The starting design was a 90-residue minibinder that laid its second and third helices against a largely helical surface of the target, a Bacillus group-specific protein (possibly a single domain of it).

Target sequence: MGSLFDVIADIILFYPRNDMKLKHHIAKLSELEWFRNLHEDPKYTSLIWSNRKFKKFILSSTNMETLIKSEKKQKEFVHLVQDEYKKRR

Starting binder sequence: SFPAMLRAAMNGEYTQAEMRQLERDIRTLRRRVARLKRRHATVAPAAKAETDPEEGDRLDAEPSTLDFQIVGTATQALELMIVLIVAQAQ

Modelled complex:
Amino acid sequence: MGSLFDVIADIILFYPRNDMKLKHHIAKLSELEWFRNLHEDPKYTSLIWSNRKFKKFILSSTNMETLIKSEKKQKEFVHLVQDEYKKRR
Amino acid sequence: SFPAMLRAAMNGEYTQAEMRQLERDIRTLRRRVARLKRRHATVAPAAKAETDPEEGDRLDAEPSTLDFQIVGTATQALELMIVLIVAQAQ
Repeated sequence: MGSLFDVIADIILFYPRNDMKLKHHIAKLSELEWFRNLHEDPKYTSLIWSNRKFKKFILSSTNMETLIKSEKKQKEFVHLVQDEYKKRR
Repeated sequence: SFPAMLRAAMNGEYTQAEMRQLERDIRTLRRRVARLKRRHATVAPAAKAETDPEEGDRLDAEPSTLDFQIVGTATQALELMIVLIVAQAQ
């Protein structure tokens, strides 16, 4: 019984904190093919969910709407994510 | 697979030797969680304390990966613990 509690506690304490707002914004952006392609690539998934810069950017409703509407900003975001991956290799 | 293992346990299909193997597998998984937690404790404080956003982001990569590894490994241990409890009850 104590061992079971310890295992459950580890699951709860280390569960990746999913911001409901972040999940909503990611789901909304994923309606767009360019974002789905980026997000589904394992190289970039962790950066989008965990990197402070990208999380903060996506959490802003204004920035999310800009990414939906502007092809220029879409391309800039993709390059920023790809460049961040390259820096961390 | 967890559903198949649980069904076998409910049907009394686990031998005493198989139950001892479950205990060993559970211990192995829990030791792995302990190692991952030690590594997490080593690397997470520097990431949390970093005030430069770019360096903080760079330092967050390993603790974030460890979170997923800890949860995945602990979940696997929990599943085997449930199977063992059910098997022992038969």

The structures, and the effect of every substitution, were computed predictions rather than measurements.

The binder's third helix ran F68, I70, V71, A74, L78 and M81 along a nonpolar strip formed by target L4, V7, I8, I11, F14, Y15 and P16. From the second helix, binder R30 and K37 formed salt bridges with target D6 and D10, respectively. In a more polar region, binder A47, D57 and D60 gathered around target R52. This design was the first incumbent, the best so far, on which mutants were built and judged until one displaced it.

H40N changed a second-helix histidine that rested against target F14. The mutant was a poorer predicted binder and could not be placed reliably on the target. Asparagine is smaller and has no ring, so it may have covered the phenylalanine less well.

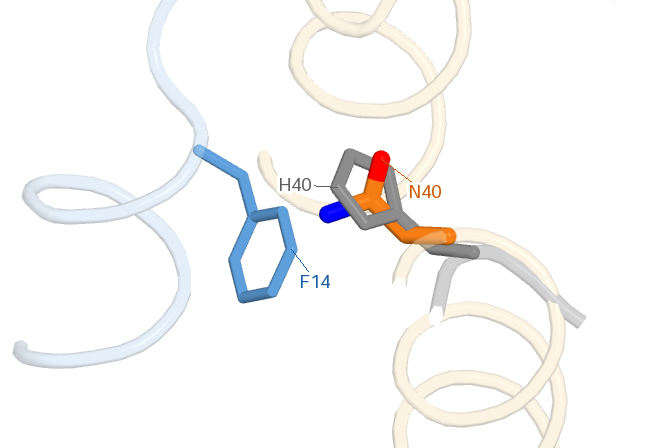
H40N laid onto the earlier design's pose, with the old side chain in gray, the new one in orange and target F14 in blue. Each close-up shows one of several predicted models, with close polar atoms joined by dashes; only those that persist from model to model count as bonds in the text.

A74D put an acid in place of a third-helix alanine that touched target I11. Predicted binding was poorer, and no dependable pose emerged. A short, charged side chain was probably costly to bury beside isoleucine, and nearby target D10 may have repelled it.

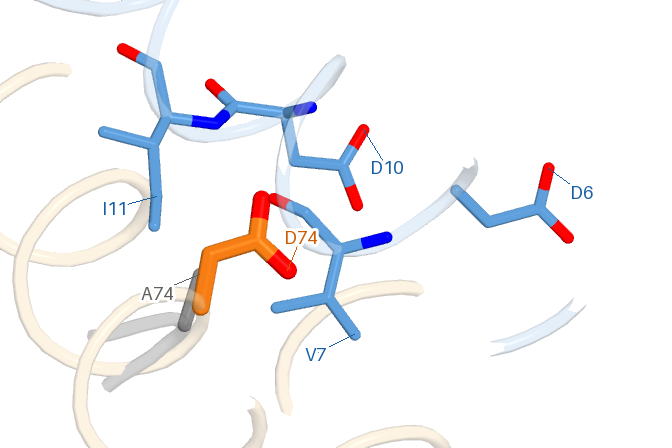
A74D laid onto the earlier design's pose, with target D6, V7, D10 and I11.

E54D shortened a third-helix acid that lay near the like charge of target E84. The result was neither a better nor a poorer predicted binder, and the incumbent stayed. The aspartate remained close to target E84, so any repulsion presumably persisted.

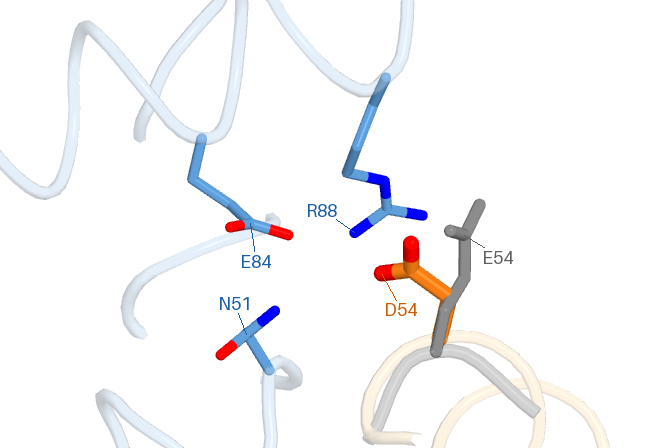
E54D with the old binder laid onto the new pose, beside target N51, E84 and R88.

D57Q replaced a third-helix aspartate that sat against target N51 and R52 and hydrogen-bonded to the backbone of target R52 and K53. This made a poorer predicted binder, whose placement was uncertain. A carboxylate is a strong acceptor for backbone NH groups, and losing the negative charge beside these basic residues was a plausible cause.

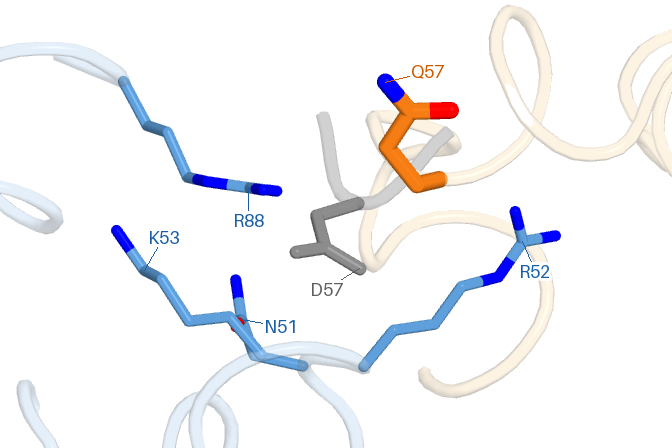
D57Q laid onto the earlier design's pose, with target N51, R52, K53 and R88.

D67R reversed the charge of a third-helix residue that only grazed target F14. The mutant was a far better predicted binder and became the incumbent. The arginine itself made only glancing contact with target F14 and D19, but hydrogen bonds appeared from binder D57 to target N51 and from binder S64 to target D19. Exchanging an acid for a base near target D19 probably let the helix settle more favorably.

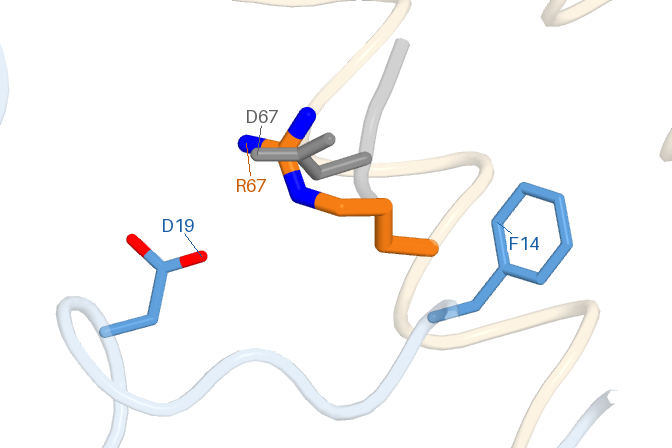
D67R beside target F14 and D19.

V71A, made with D67R now in place, trimmed a third-helix valine nestled among target I11, F14 and Y15. A far poorer predicted binder resulted. Alanine kept only the contact with target Y15. Farther away, binder E50 lost a backbone hydrogen bond to target R52, and binder D57 lost its hydrogen bond to target N51 and salt bridge with target R88. The valine therefore seemed to help seat the wider interface.

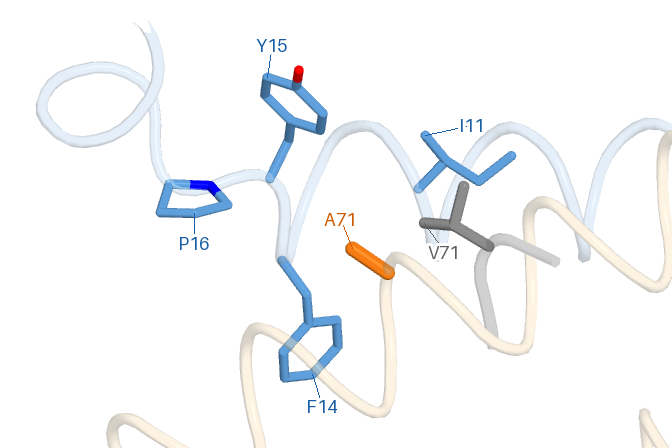
V71A among target I11, F14, Y15 and P16.

A77G removed a third-helix methyl group that brushed target V7. Predicted binding was essentially unchanged, and the substitution was not kept. Glycine made no consistent contact with the target, suggesting that the methyl had contributed little.

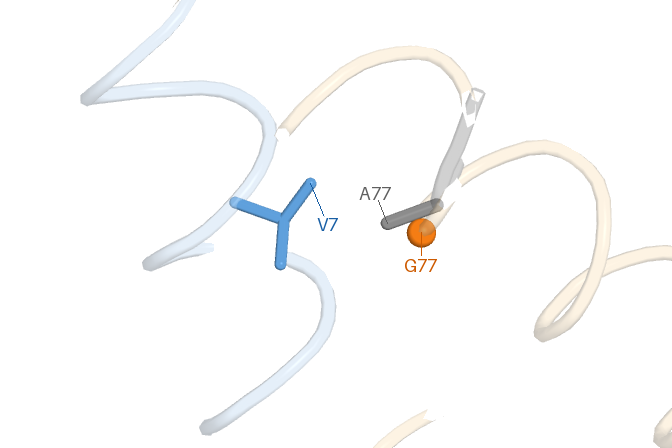
A77G beside target V7.

K37Y exchanged the second-helix lysine that lay along target D10 and F14 and formed a salt bridge with the former. The mutant was a far poorer predicted binder, with no trustworthy pose. Tyrosine could not supply the positive charge, and its rigid ring may have fitted badly where a flexible chain had run.

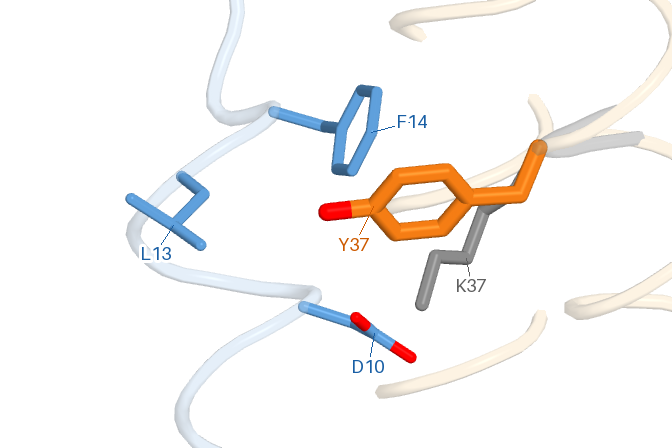
K37Y laid onto the earlier design's pose, with target D10, L13 and F14.

E54D was tried again on the D67R incumbent, where the glutamate leaned on target R88 and formed a salt bridge with it. It was about as good a predicted binder as the incumbent and was not adopted. Aspartate preserved the salt bridge, though it lay near target E84, so charge appeared to matter more than length.

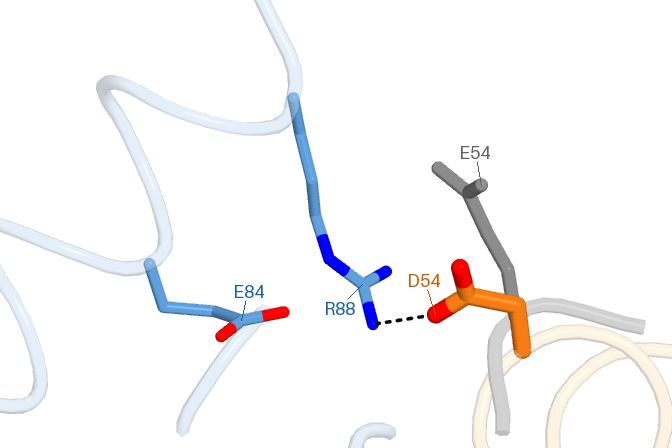
E54D with target E84 and R88.

A74Q put a longer, neutral side chain in place of the alanine against target I11. The prediction hardly moved, and the incumbent stood. Glutamine reached target V7, D10 and I11 and hydrogen-bonded to that aspartate. Binder L78 gained contact with target V7, while binder R30 lost its salt bridge with target D6, so gains and losses may have cancelled. This tolerance suggested that A74D had suffered from charge rather than size, although the two were made on different incumbents.

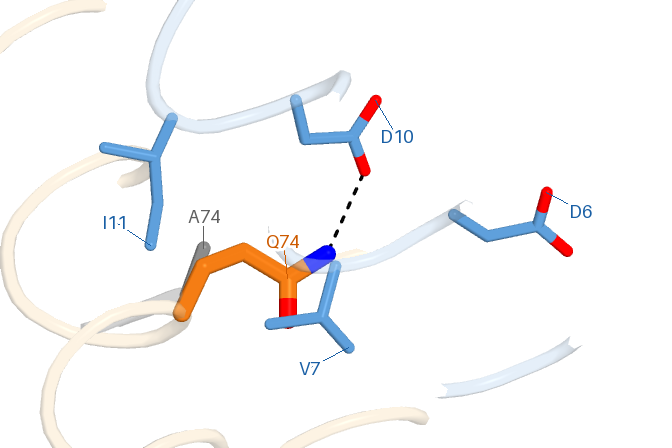
A74Q with target D6, V7, D10 and I11.

F68Q replaced a third-helix aromatic ring that lay over target P16 and D19. The outcome was a poorer predicted binder. Glutamine found no lasting partner, binder S64 lost its hydrogen bond to target D19, and binder E54 parted from target R88. Closer contact between binder R67 and target F14 apparently could not make up for the ring's broad nonpolar face against proline.

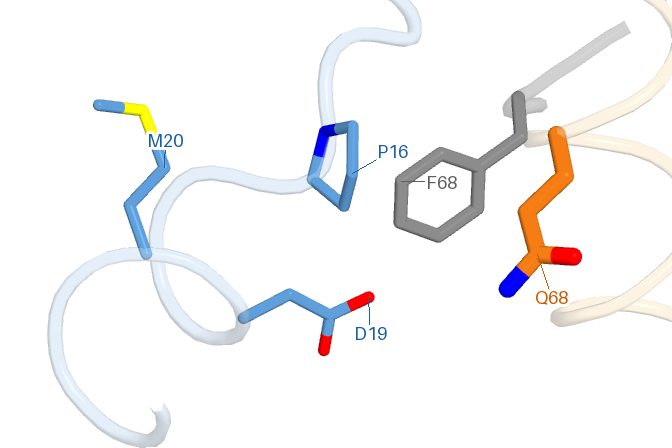
F68Q beside target P16, D19 and M20.

A47R altered a second-helix alanine that made a backbone hydrogen bond to target R52. As a predicted binder the mutant was level with the incumbent, which was retained. That bond gave way to a close approach between the two positive charges, while binder R67 gained contact with target P16. The contacts did not clearly explain why this cost so little.

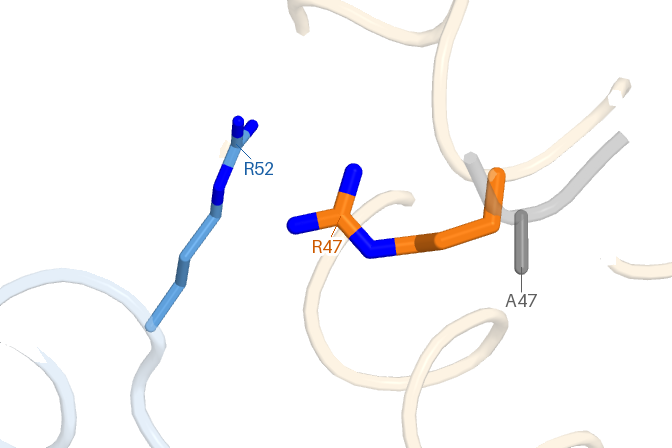
A47R beside target R52.

V71I added one carbon to the valine that contacted target I11, F14 and Y15. It proved a far poorer predicted binder. Isoleucine held on to target F14 and Y15 but lost target I11. Binder E54 and S64 also lost their links to target R88 and D19, although binder R67 gained target P16. Together with V71A, this suggested a closely fitted site where either more or less bulk unsettled the helix.

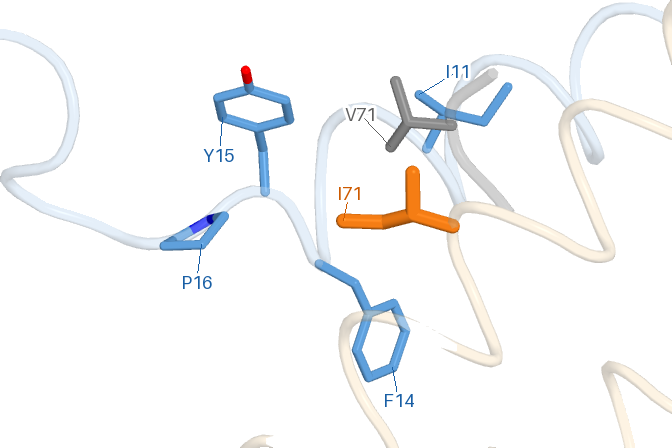
V71I among target I11, F14, Y15 and P16.

D57E lengthened the aspartate that, in this incumbent, touched and hydrogen-bonded to target N51, bonded to the backbone of target R52 and formed a salt bridge with target R88. This was a better predicted binder, and D57E joined D67R in the incumbent. Glutamate kept the salt bridge and lay against target S50 and N51, though without the earlier hydrogen bonds, and binder E54 lost its close packing with target R88. The contacts did not fully explain the gain. Since the similarly sized glutamine had fared worse on the starting design, extra reach probably helped only with the charge retained.

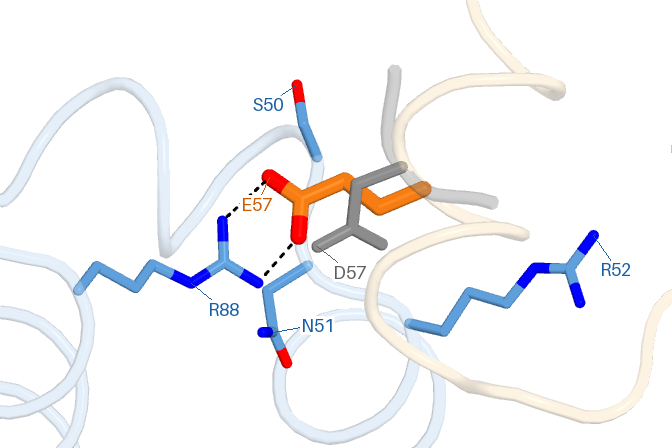
D57E with target S50, N51, R52 and R88.

E50W placed tryptophan in the binder loop between the second and third helices, where glutamate made a backbone hydrogen bond to target R52. Predicted binding was far poorer. Tryptophan only skimmed that arginine and the bond was gone, although binder E54 regained its packing with target R88. The bulky ring may have distorted the loop, and removing an acid near a basic patch may have added to the cost.

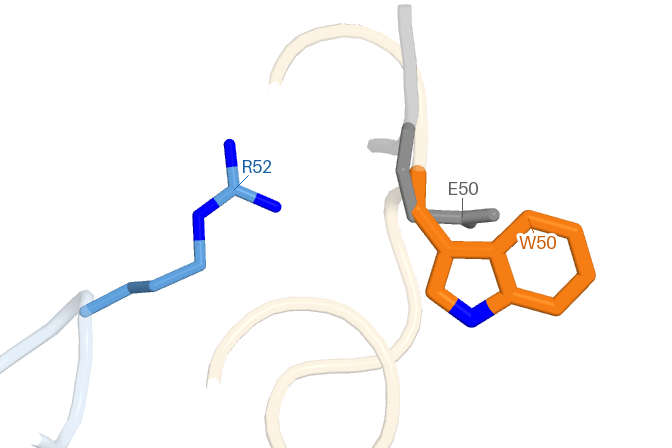
E50W beside target R52.

V71P introduced proline at the valine lodged against target I11, F14 and Y15. The mutant was a far poorer predicted binder and had no reliable position on the target. Proline lacks the backbone NH needed in mid-helix, so it probably disturbed the helix as well as the local fit.

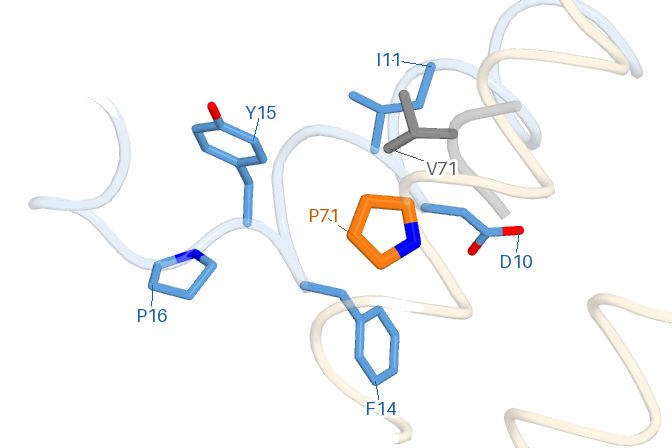
V71P laid onto the earlier design's pose, with target D10, I11, F14, Y15 and P16.

T75L replaced a third-helix threonine that scarcely reached target I11. The substitution gave a better predicted binder and was carried into the incumbent. Leucine settled against target I11, probably extending the nonpolar interface. Elsewhere, binder E54 packed against target R88, binder R67 met target P16, and binder G56 gained a backbone hydrogen bond to target R52. The first two of these had also appeared in poorer mutants, so neither was likely to explain the gain alone.

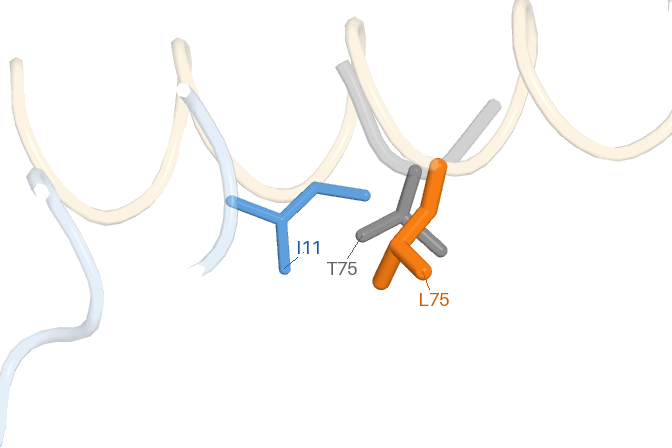
T75L beside target I11.

The best design overall was D57E/D67R/T75L, a far better predicted binder than the start, with a confidently modelled interface.

Final binder sequence: SFPAMLRAAMNGEYTQAEMRQLERDIRTLRRRVARLKRRHATVAPAAKAETDPEEGERLDAEPSTLRFQIVGTALQALELMIVLIVAQAQ

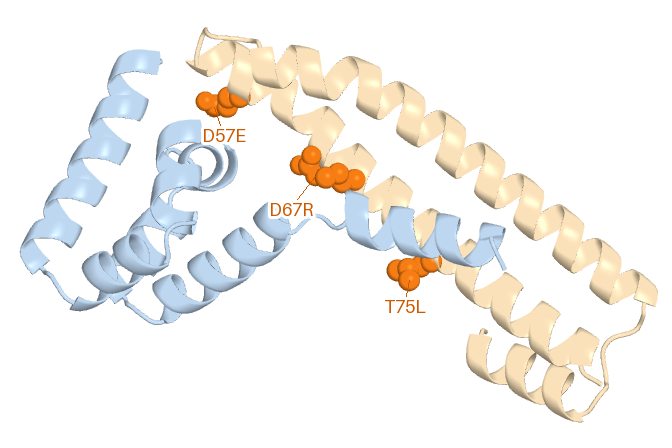
The whole final complex, with the target in pale blue, the binder in pale orange and the side chains that differ from the start as orange spheres.

The predictions favored a binder helix with closely fitted nonpolar side chains along the target strip from L4 to P16. Binder position 71 did best with valine against target I11 and F14, position 68 with an aromatic ring over target P16, and position 75 with leucine reaching target I11. Binder I70, L78 and M81 completed this face but were not varied.

Around that core, the predictions favored complementary charges: lysine at binder 37 for target D10, arginine at binder 67 for target D19, with which it formed a salt bridge in the final design, and an acid, preferably glutamate, at binder 57 for target R88. They also favored keeping binder H40 against target F14 and binder E50 in the loop beside target R52. The salt bridges from binder R30 and D60 were present in the final design but were never tested directly.

The changes to avoid, by these predictions, were a smaller, larger or helix-breaking residue at binder 71, an acid at 67 or 74, a bulky aromatic at 37 or 50, and a neutral amide at 40, 57 or 68. Binder substitutions A47R, E54D, A74Q and A77G were each tolerated but brought no predicted benefit.